Designing a nanobody against a DUF1540 domain-containing protein

The target is a DUF1540 domain-containing protein from unclassified Candidatus Epulonipiscium: MPRLICNVDTCGHHYDSLCGLNSIGITGSSATTDSETKCSNFITYAGASNSMTGGSLNLDVQCQAVNCTHNERQKCQADFISIAGINAFTESDTECSGFCPK

The starting nanobody, numbered sequentially along its chain: DVQLVESGGGLVQAGGSLGLSCAASGTDSSDDLMGWYRQAPGKQREMVATSASDGTALYADSAKGRFTISRDNAKNTVYLQMNSLKPEDTAVYYCNYIVDLYGYPGRTYWGQGTQVTVSS

Here is the predicted structure of the unmutated complex.
């Protein structure tokens, strides 16, 4: 499970540079660049507001981006990745900065 | 109880260099992240660079090729060497420490920040 930094502070799952989920999805099966990937769990508001106790440093990352060197059978095997998308409005404004093309 | 103390900020001319350091105390994990973030006036805080304890590093696109993050695990200290500085690098630079503690969700600690000003 990769260590994950989340920079998408507009996401409802974001918690102080971490993601409040234990598992996320990265889409972009045809991606050749990091900007063609996206976090499919992005939401503009989440029920993880006042009742959230924190985020997870290590996450299970399901990844459709098969052209990424870290993708093994649709799971991310990277040691360390980040999700970018400052001021993201939709999931299309997010990206996996750890994407590394084959 | 984790505390972070940043130092090394200041005024520098464009094209110049500056080194930042951040000492962490109260830490007890070997699986942690230390990093540098920055916030310019009117902008969101953004990651500049983050280092794991094994030396693996991530850099924002704006920092690649100009900034280098490093760690001294014995001193629990992270460094950011900034070269070829530009006026747009002007910001308050924050150190952070991210750790996953037994029985708790991951935790993020922030320093008080150090001002870096790059004059044109």
């Amino acid at each position: 499970m990769p260590r994950l930094i989340c920079n998408v502070d507009t996401c409802g799952h974001h918690y102080d540079s971490l993601c409040g989920l234990n598992s996320i999805g990265i889409t972009g099966s045809s991606a050749t660049t990091d900007s063609e990937t996206k976090c499919s769990n992005f939401i503009t508001y989440a029920g993880a507001s006042n009742s959230m106790t924190g985020g997870s440093l290590n996450l299970d990352v399901q990844c459709q981006a098969v052209n990424c060197t870290h993708n093994e059978r649709q799971k991310c095997q990277a040691d360390f990745i980040s999700i970018a998308g400052i001021n993201a409005f939709t999931e299309s404004d997010t990206e996996c900065s750890g994407f590394c093309p084959k | 109880d984790v505390q972070l103390v940043e130092s090394g900020g200041g005024l520098v001319q464009a094209g110049g260099s500056l080194g930042l350091s951040c000492a962490a105390s109260g830490t007890d994990s070997s699986d942690d992240l230390m990093g540098w973030y920055r916030q310019a006036p009117g902008k969101q805080r953004e990651m500049v660079a983050t280092s794991a304890s094994d030396g693996t590093a991530l850099y924002a696109d704006s920092a690649k090729g100009r900034f280098t993050i490093s760690r001294d695990n014995a001193k629990n200290t992270v460094y950011l060497q900034m070269n070829s500085l530009k006026p747009e690098d002007t910001a308050v630079y924050y150190c952070n420490y991210i750790v996953d503690l037994y029985g708790y969700p991951g935790r993020t600690y922030w320093g008080q920040g150090t001002q870096v000003t790059v004059s044109s």

Nothing here is measured in a laboratory; all structures and binding effects are computed predictions.

Step 1. Problem: What do L to I at position 33 (CDR1), L to V at 58 (CDR2) and R to L at 107 (CDR3) do to the strength of the complex? Solution: They are predicted to weaken it. In the starting binder, L33 rests against target I5, L57 and F80, binder L58 lies on target F80, I81 and S82, and binder R107 only grazes target L18. The variant cannot be placed reliably on the target. Reshaping both leucines may disturb the fit around F80, but no single replacement can be blamed.

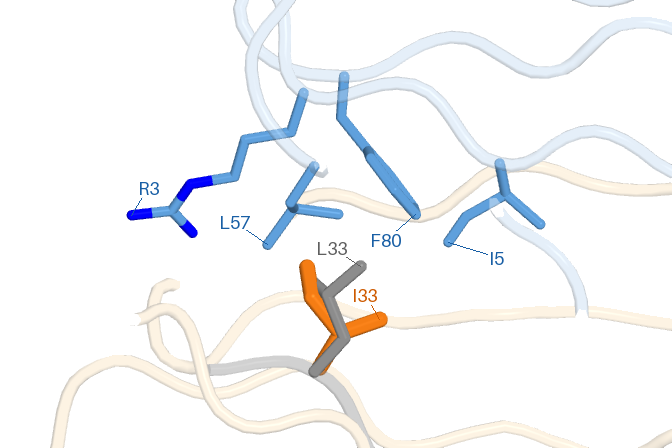
L to I at binder position 33 beside target R3, I5, L57 and F80, with the old side chain gray, the new one orange and target residues blue. Dashes in these pictures mark polar contacts in a single prediction; the text counts only contacts that most of the models share.

Step 2. Problem: How does P to R at position 105, in CDR3, alter the way the binder recognises the target? Solution: Predicted recognition improves. The proline sits against target T53 and G54, whereas the arginine hydrogen bonds to target S56. Binder Y37 also settles against target S17. This small, polar stretch of target loop probably suits a long hydrogen bond donor better than a rigid ring that cannot donate. The variant becomes the parent sequence.

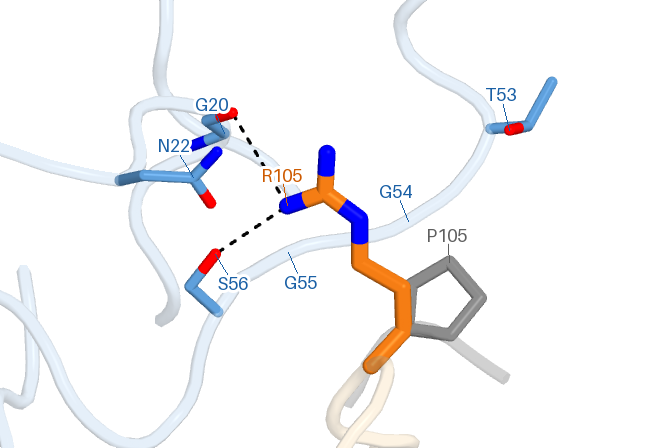
P to R at binder position 105, with target T53, G54, G55 and S56.

Step 3. Problem: With T to S at position 56, in CDR2, does the binder retain, exceed or fall short of the parent sequence's binding? Solution: It retains it, according to the prediction. The threonine leans on target F80, while serine, a methyl group smaller, only brushes target R3 and F80. That methyl seems to contribute little, and the parent sequence keeps T56.

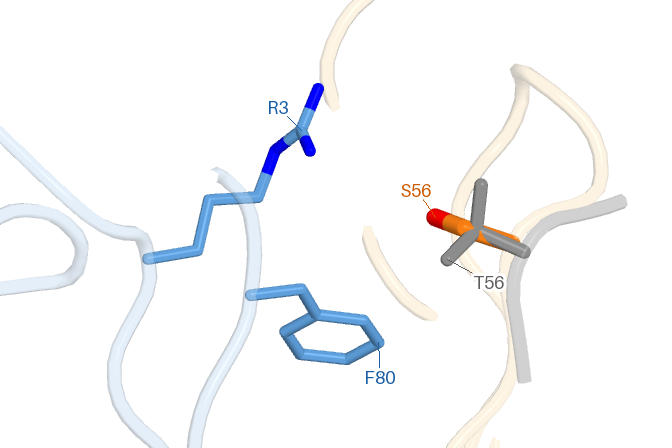
T to S at binder position 56, with target R3 and F80.

Step 4. Problem: Could D to S at position 54, in CDR2, give the binder a tighter hold on the target? Solution: Yes, a tighter hold is predicted. The aspartate has no stable partner, but the serine hydrogen bonds to target D79. Binder L33 gains contact with target R3, and binder T50 and I98 with target I5, while binder Y37 lets go of target S17 and I98 of target L18. Taking a negative charge away from an acidic neighbour may matter as much as the new bond. S54 joins the parent sequence.

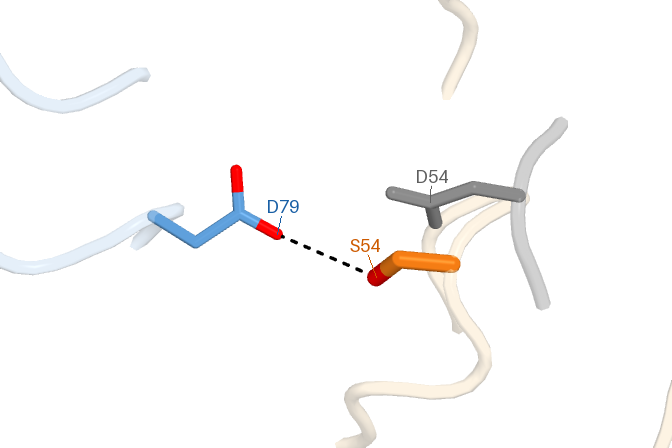
D to S at binder position 54, with target D79.

Step 5. Problem: If L to W at position 33, S to D at 51 and I to L at 98 were adopted, would they be worth keeping? Solution: No, predicted binding declines sharply. In the parent sequence, L33 touches target R3, I5 and F80, binder S51 in CDR2 skims target F80, and binder I98 in CDR3 meets target I5 and L57. No trustworthy arrangement emerges for the variant. Tryptophan may crowd this hydrophobic patch, or the added acid may be unwelcome, but their effects cannot be separated.

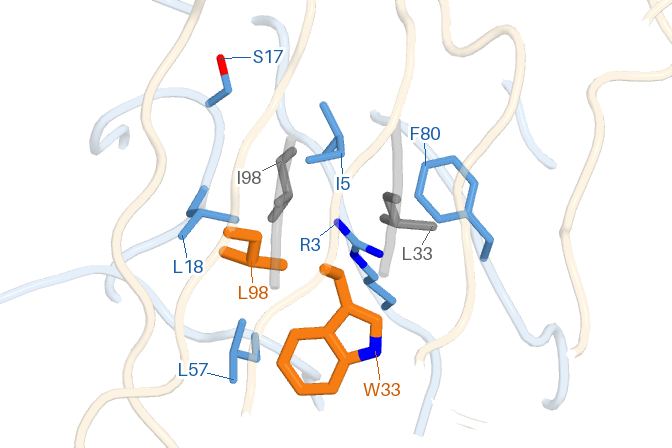
I to L at binder position 98 and L to W at 33, with target R3, I5, L18, L57 and F80.

Step 6. Problem: What do D to L at position 31 (CDR1), S to A at 54 and A to S at 57 (both CDR2) do to the strength of the complex? Solution: Nothing notable is predicted. Binder position 31 loses its salt bridge to target R3, but neighbouring D32 forms one instead, which may compensate. Binder position 57 grazes target F80 either way. Alanine at 54 gives up the bond to target D79, hinting that the earlier gain owes something to simply removing the aspartate. The parent sequence stays as it is.

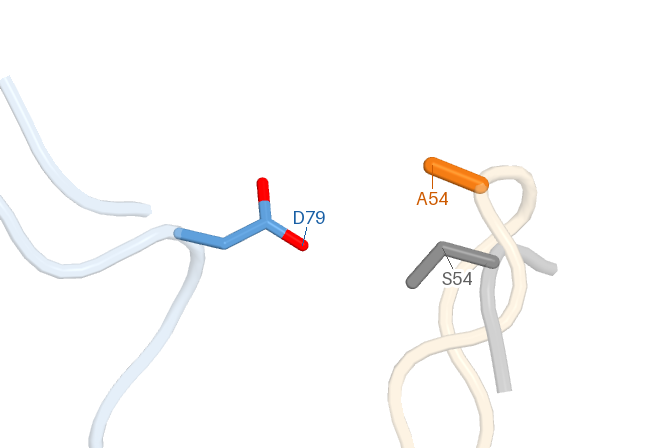
S to A at binder position 54, with target D79.

Step 7. Problem: How does G to A at position 106, in CDR3, alter recognition of the target? Solution: It worsens in the prediction. The alanine keeps glycine's backbone hydrogen bond to target G55 and adds contact with target L57. Although other contacts appear too, binder I98 loses target L57 and binder D100 loses its bond to target N58. Even a methyl group may be enough to nudge the loop out of place, so G106 stays.

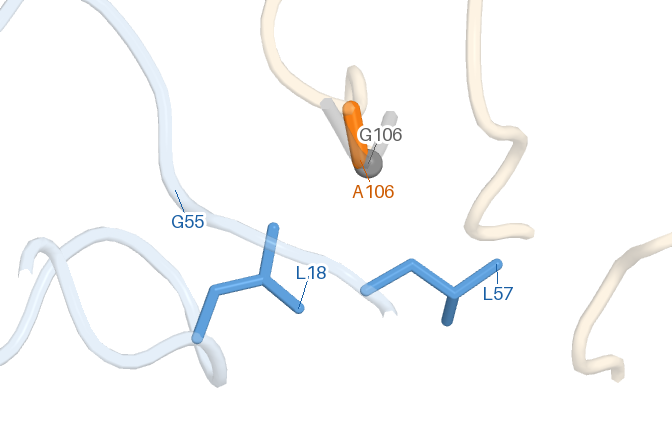
G to A at binder position 106, with target L18, G55 and L57.

Step 8. Problem: With T to S at position 50, A to P at 52 and S to L at 54, all in CDR2, does the binder retain, exceed or fall short of the parent sequence's binding? Solution: It is predicted to fall far short. Beforehand, binder T50 contacts target I5 and F80, binder A52 contacts target F80, and binder S54 bonds to target D79. Afterwards, the binder has no dependable position. Lost packing, a backbone constrained by proline and a greasy side chain beside an acid are all possible causes. None of these replacements is kept.

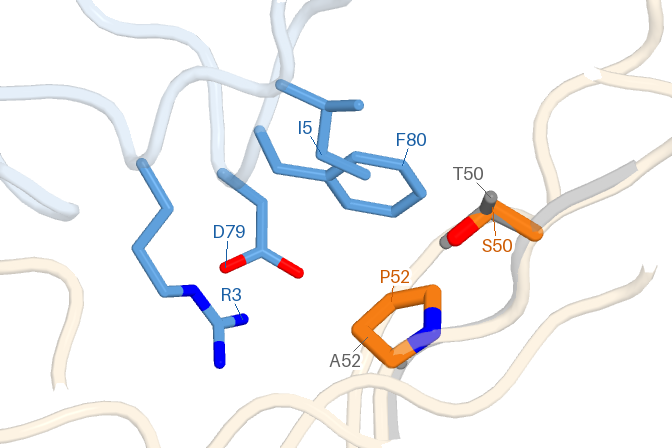
T to S at binder position 50 and A to P at 52, laid onto the earlier design's pose, with target R3, I5, D79 and F80.

Step 9. Problem: Could L to E at position 58, D to E at 100 and R to Y at 105 give the binder a tighter hold? Solution: No, the modelled hold is much looser. In the parent sequence, L58 covers target F80, I81 and G98, while binder D100 and R105 in CDR3 bond to target N58 and S56, respectively. The variant's placement is too uncertain to read contacts from. A charge on the hydrophobic patch is a plausible culprit, though not an isolated one, and the set is dropped.

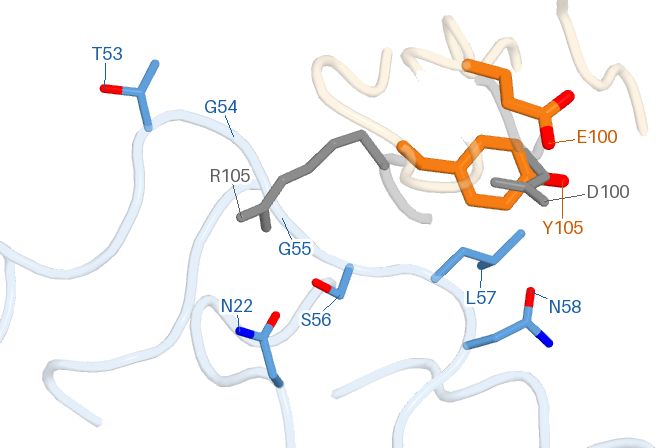
R to Y at binder position 105 and D to E at 100, with target G54, G55, S56, L57 and N58.

Step 10. Problem: Would L to V at position 58, on its own, be worth keeping for binding purposes? Solution: No, binding is expected to decline. Valine still touches target F80 but no longer reaches target I81 or G98. Binder R105 gains a bond to the backbone of target G54, apparently too little to compensate. Valine seems too short for this site, and the parent sequence keeps leucine.

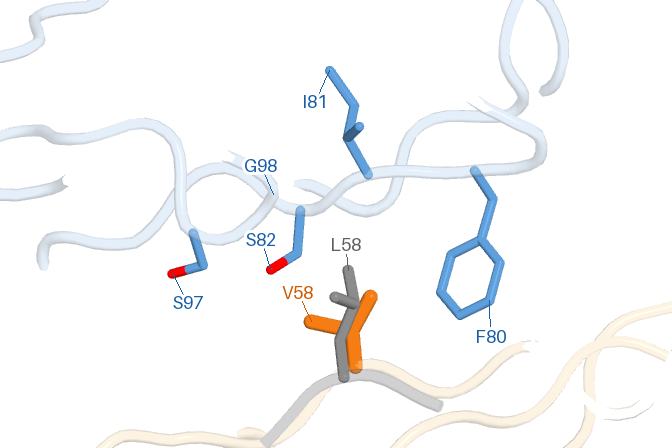
L to V at binder position 58, with target F80, I81, S82 and G98.

Step 11. Problem: What does Y to M at position 104, in CDR3, do to the strength of the complex? Solution: Its predicted strength hardly moves. The tyrosine only skims target S56, and the methionine passes lightly over target M1 and the loop from G55 to N58. Binder Y37 gains a bond to target N7. Neither side chain at 104 grips firmly, which may explain the tie. Y104 remains.

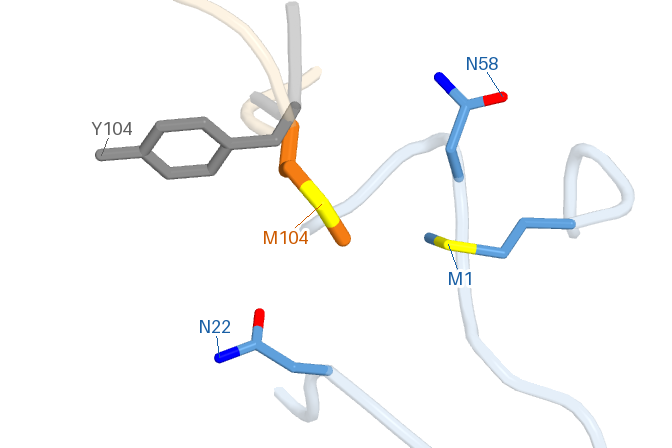
Y to M at binder position 104, with target M1, N22 and N58.

Step 12. Problem: How does L to I at position 58 alter recognition of the target? Solution: Predicted recognition is essentially unchanged. Isoleucine keeps target F80 and I81, and trades target G98 for S82 and S97. Set beside the valine result, this suggests the site needs a hydrophobic side chain large enough to span F80 and I81, with some freedom in branching. The parent sequence keeps L58.

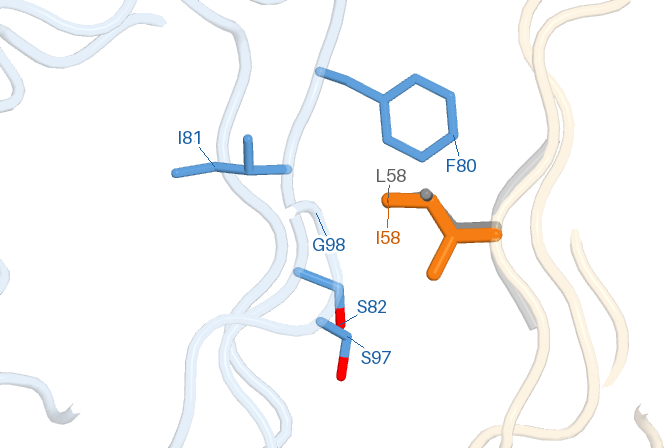
L to I at binder position 58, with target F80, I81, S82, S97 and G98.

Step 13. Problem: With S to G at position 54, L to F at 58 and Y to T at 104, does the binder retain, exceed or fall short of the parent sequence's binding? Solution: The prediction has it falling short. The phenylalanine keeps leucine's contacts and adds target S82 and S97. However, binder G54 loses the bond to target D79, binder T104 finds no lasting partner, and binder L33 slips off target R3 and I5. Wider coverage at one position does not ensure a better complex, and the loss cannot be assigned to one replacement. The parent sequence is unchanged.

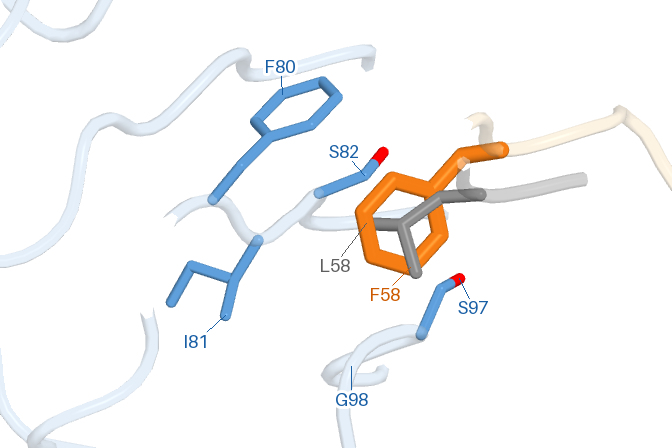
L to F at binder position 58, with target F80, I81, S82, S97 and G98.

Step 14. Problem: Could D to L at position 100 give the binder a tighter hold? Solution: Yes, the computed hold is tighter. The aspartate's hydrogen bond to target N58 gives way to leucine packing against target L57. Binder Y104 gains contact with target M1 and a backbone bond to target L57, and binder Y37 bonds to target N7. A nonpolar partner probably suits L57 better than a charge that is costly to pull out of water. L100 enters the parent sequence.

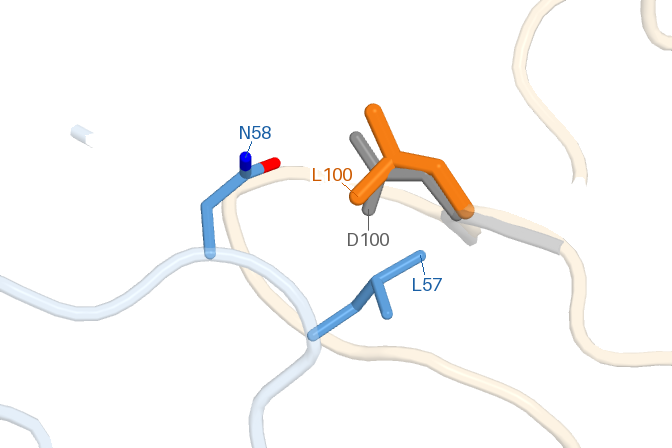
D to L at binder position 100, with target L57 and N58.

Step 15. Problem: If L to V at position 33, S to K at 51 and Y to G at 104 were adopted, would they be worth keeping? Solution: Yes, predicted binding improves. Binder V33 holds on to target F80 and exchanges target R3 and I5 for L57. Binder K51, like the serine, only brushes target F80. Binder G104 loses tyrosine's packing on target M1 and N58 yet preserves the backbone bonds to target L57 and N58, suggesting that the ring is dispensable. The credit belongs to the group, and all three enter the parent sequence.

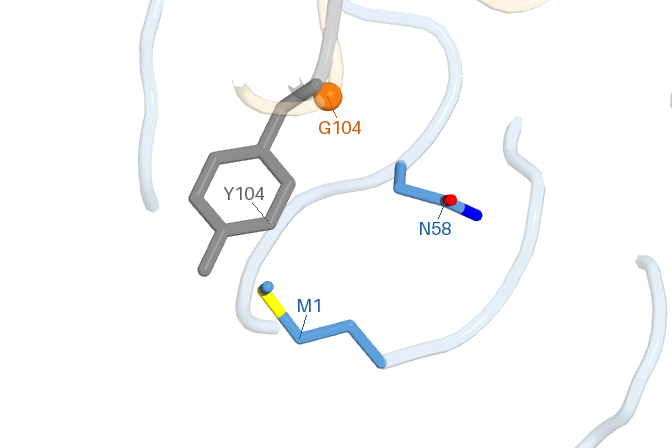
Y to G at binder position 104, with target M1 and N58.

Step 16. Problem: What does T to R at position 56 do to the strength of the complex? Solution: It weakens the modelled complex. In this parent sequence, T56 both leans on target F80 and hydrogen bonds to target D79. Arginine keeps only the F80 contact and, despite its charge, forms no salt bridge with D79. Binder Q44 also loses its bond to target N87, and binder A52 its contact with target R3. Since serine was tolerated earlier, a short side chain with a hydroxyl seems to fit best. T56 stays.

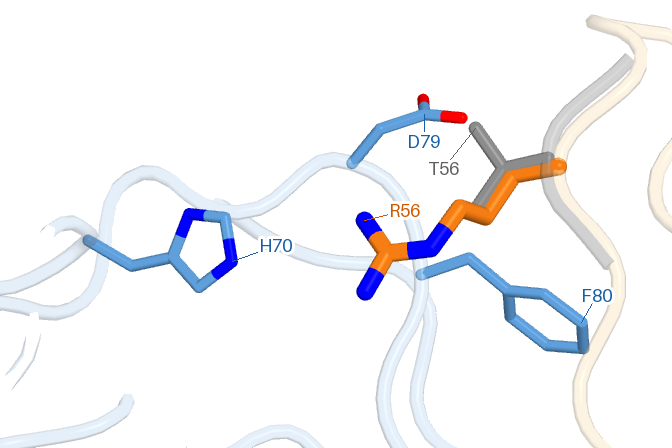
T to R at binder position 56, with target H70, D79 and F80.

The best design overall comes from step 15 and carries V33, K51, S54, L100, G104 and R105. It has a confidently modelled interface and is predicted to bind far better than the starting nanobody.

Its sequence is: DVQLVESGGGLVQAGGSLGLSCAASGTDSSDDVMGWYRQAPGKQREMVATKASSGTALYADSAKGRFTISRDNAKNTVYLQMNSLKPEDTAVYYCNYIVLLYGGRGRTYWGQGTQVTVSS

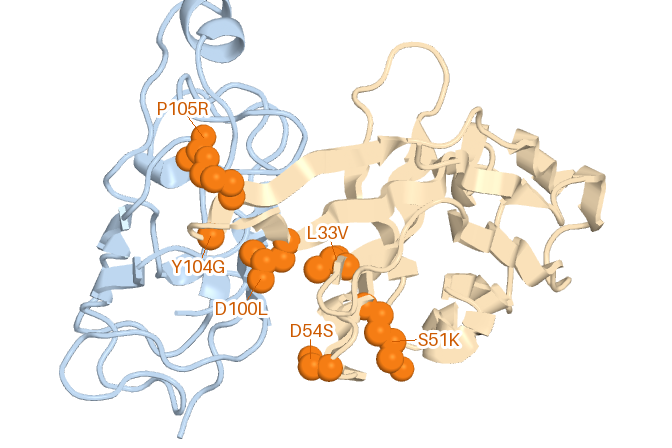
The whole final complex, with the target pale blue, the binder pale orange and side chains that differ from the start as orange spheres.

What does this target want from a binder? The predictions favor compact, largely nonpolar side chains around target F80 and L57. Binder V33, T50, A52, T56 and L58 surround F80, with leucine or isoleucine at 58 reaching on to target I81. Binder V33, I98 and L100 cover L57.

Around that core, they favor small, uncharged residues at binder positions 54 and 56 beside target D79, and an acid in CDR1 to pair with target R3. In CDR3, they favor arginine at 105 and glycine at 106 against the target loop from G54 to N58, while position 104 appears to work through its backbone. Binder T108 and W110 add hydrogen bonds to target D16.

The predictions argue against aspartate at binder positions 54 and 100, valine at 58, arginine at 56 and alanine at 106. Tryptophan at 33, proline at 52 and glutamate at 58 also call for caution, although each appears only alongside other replacements.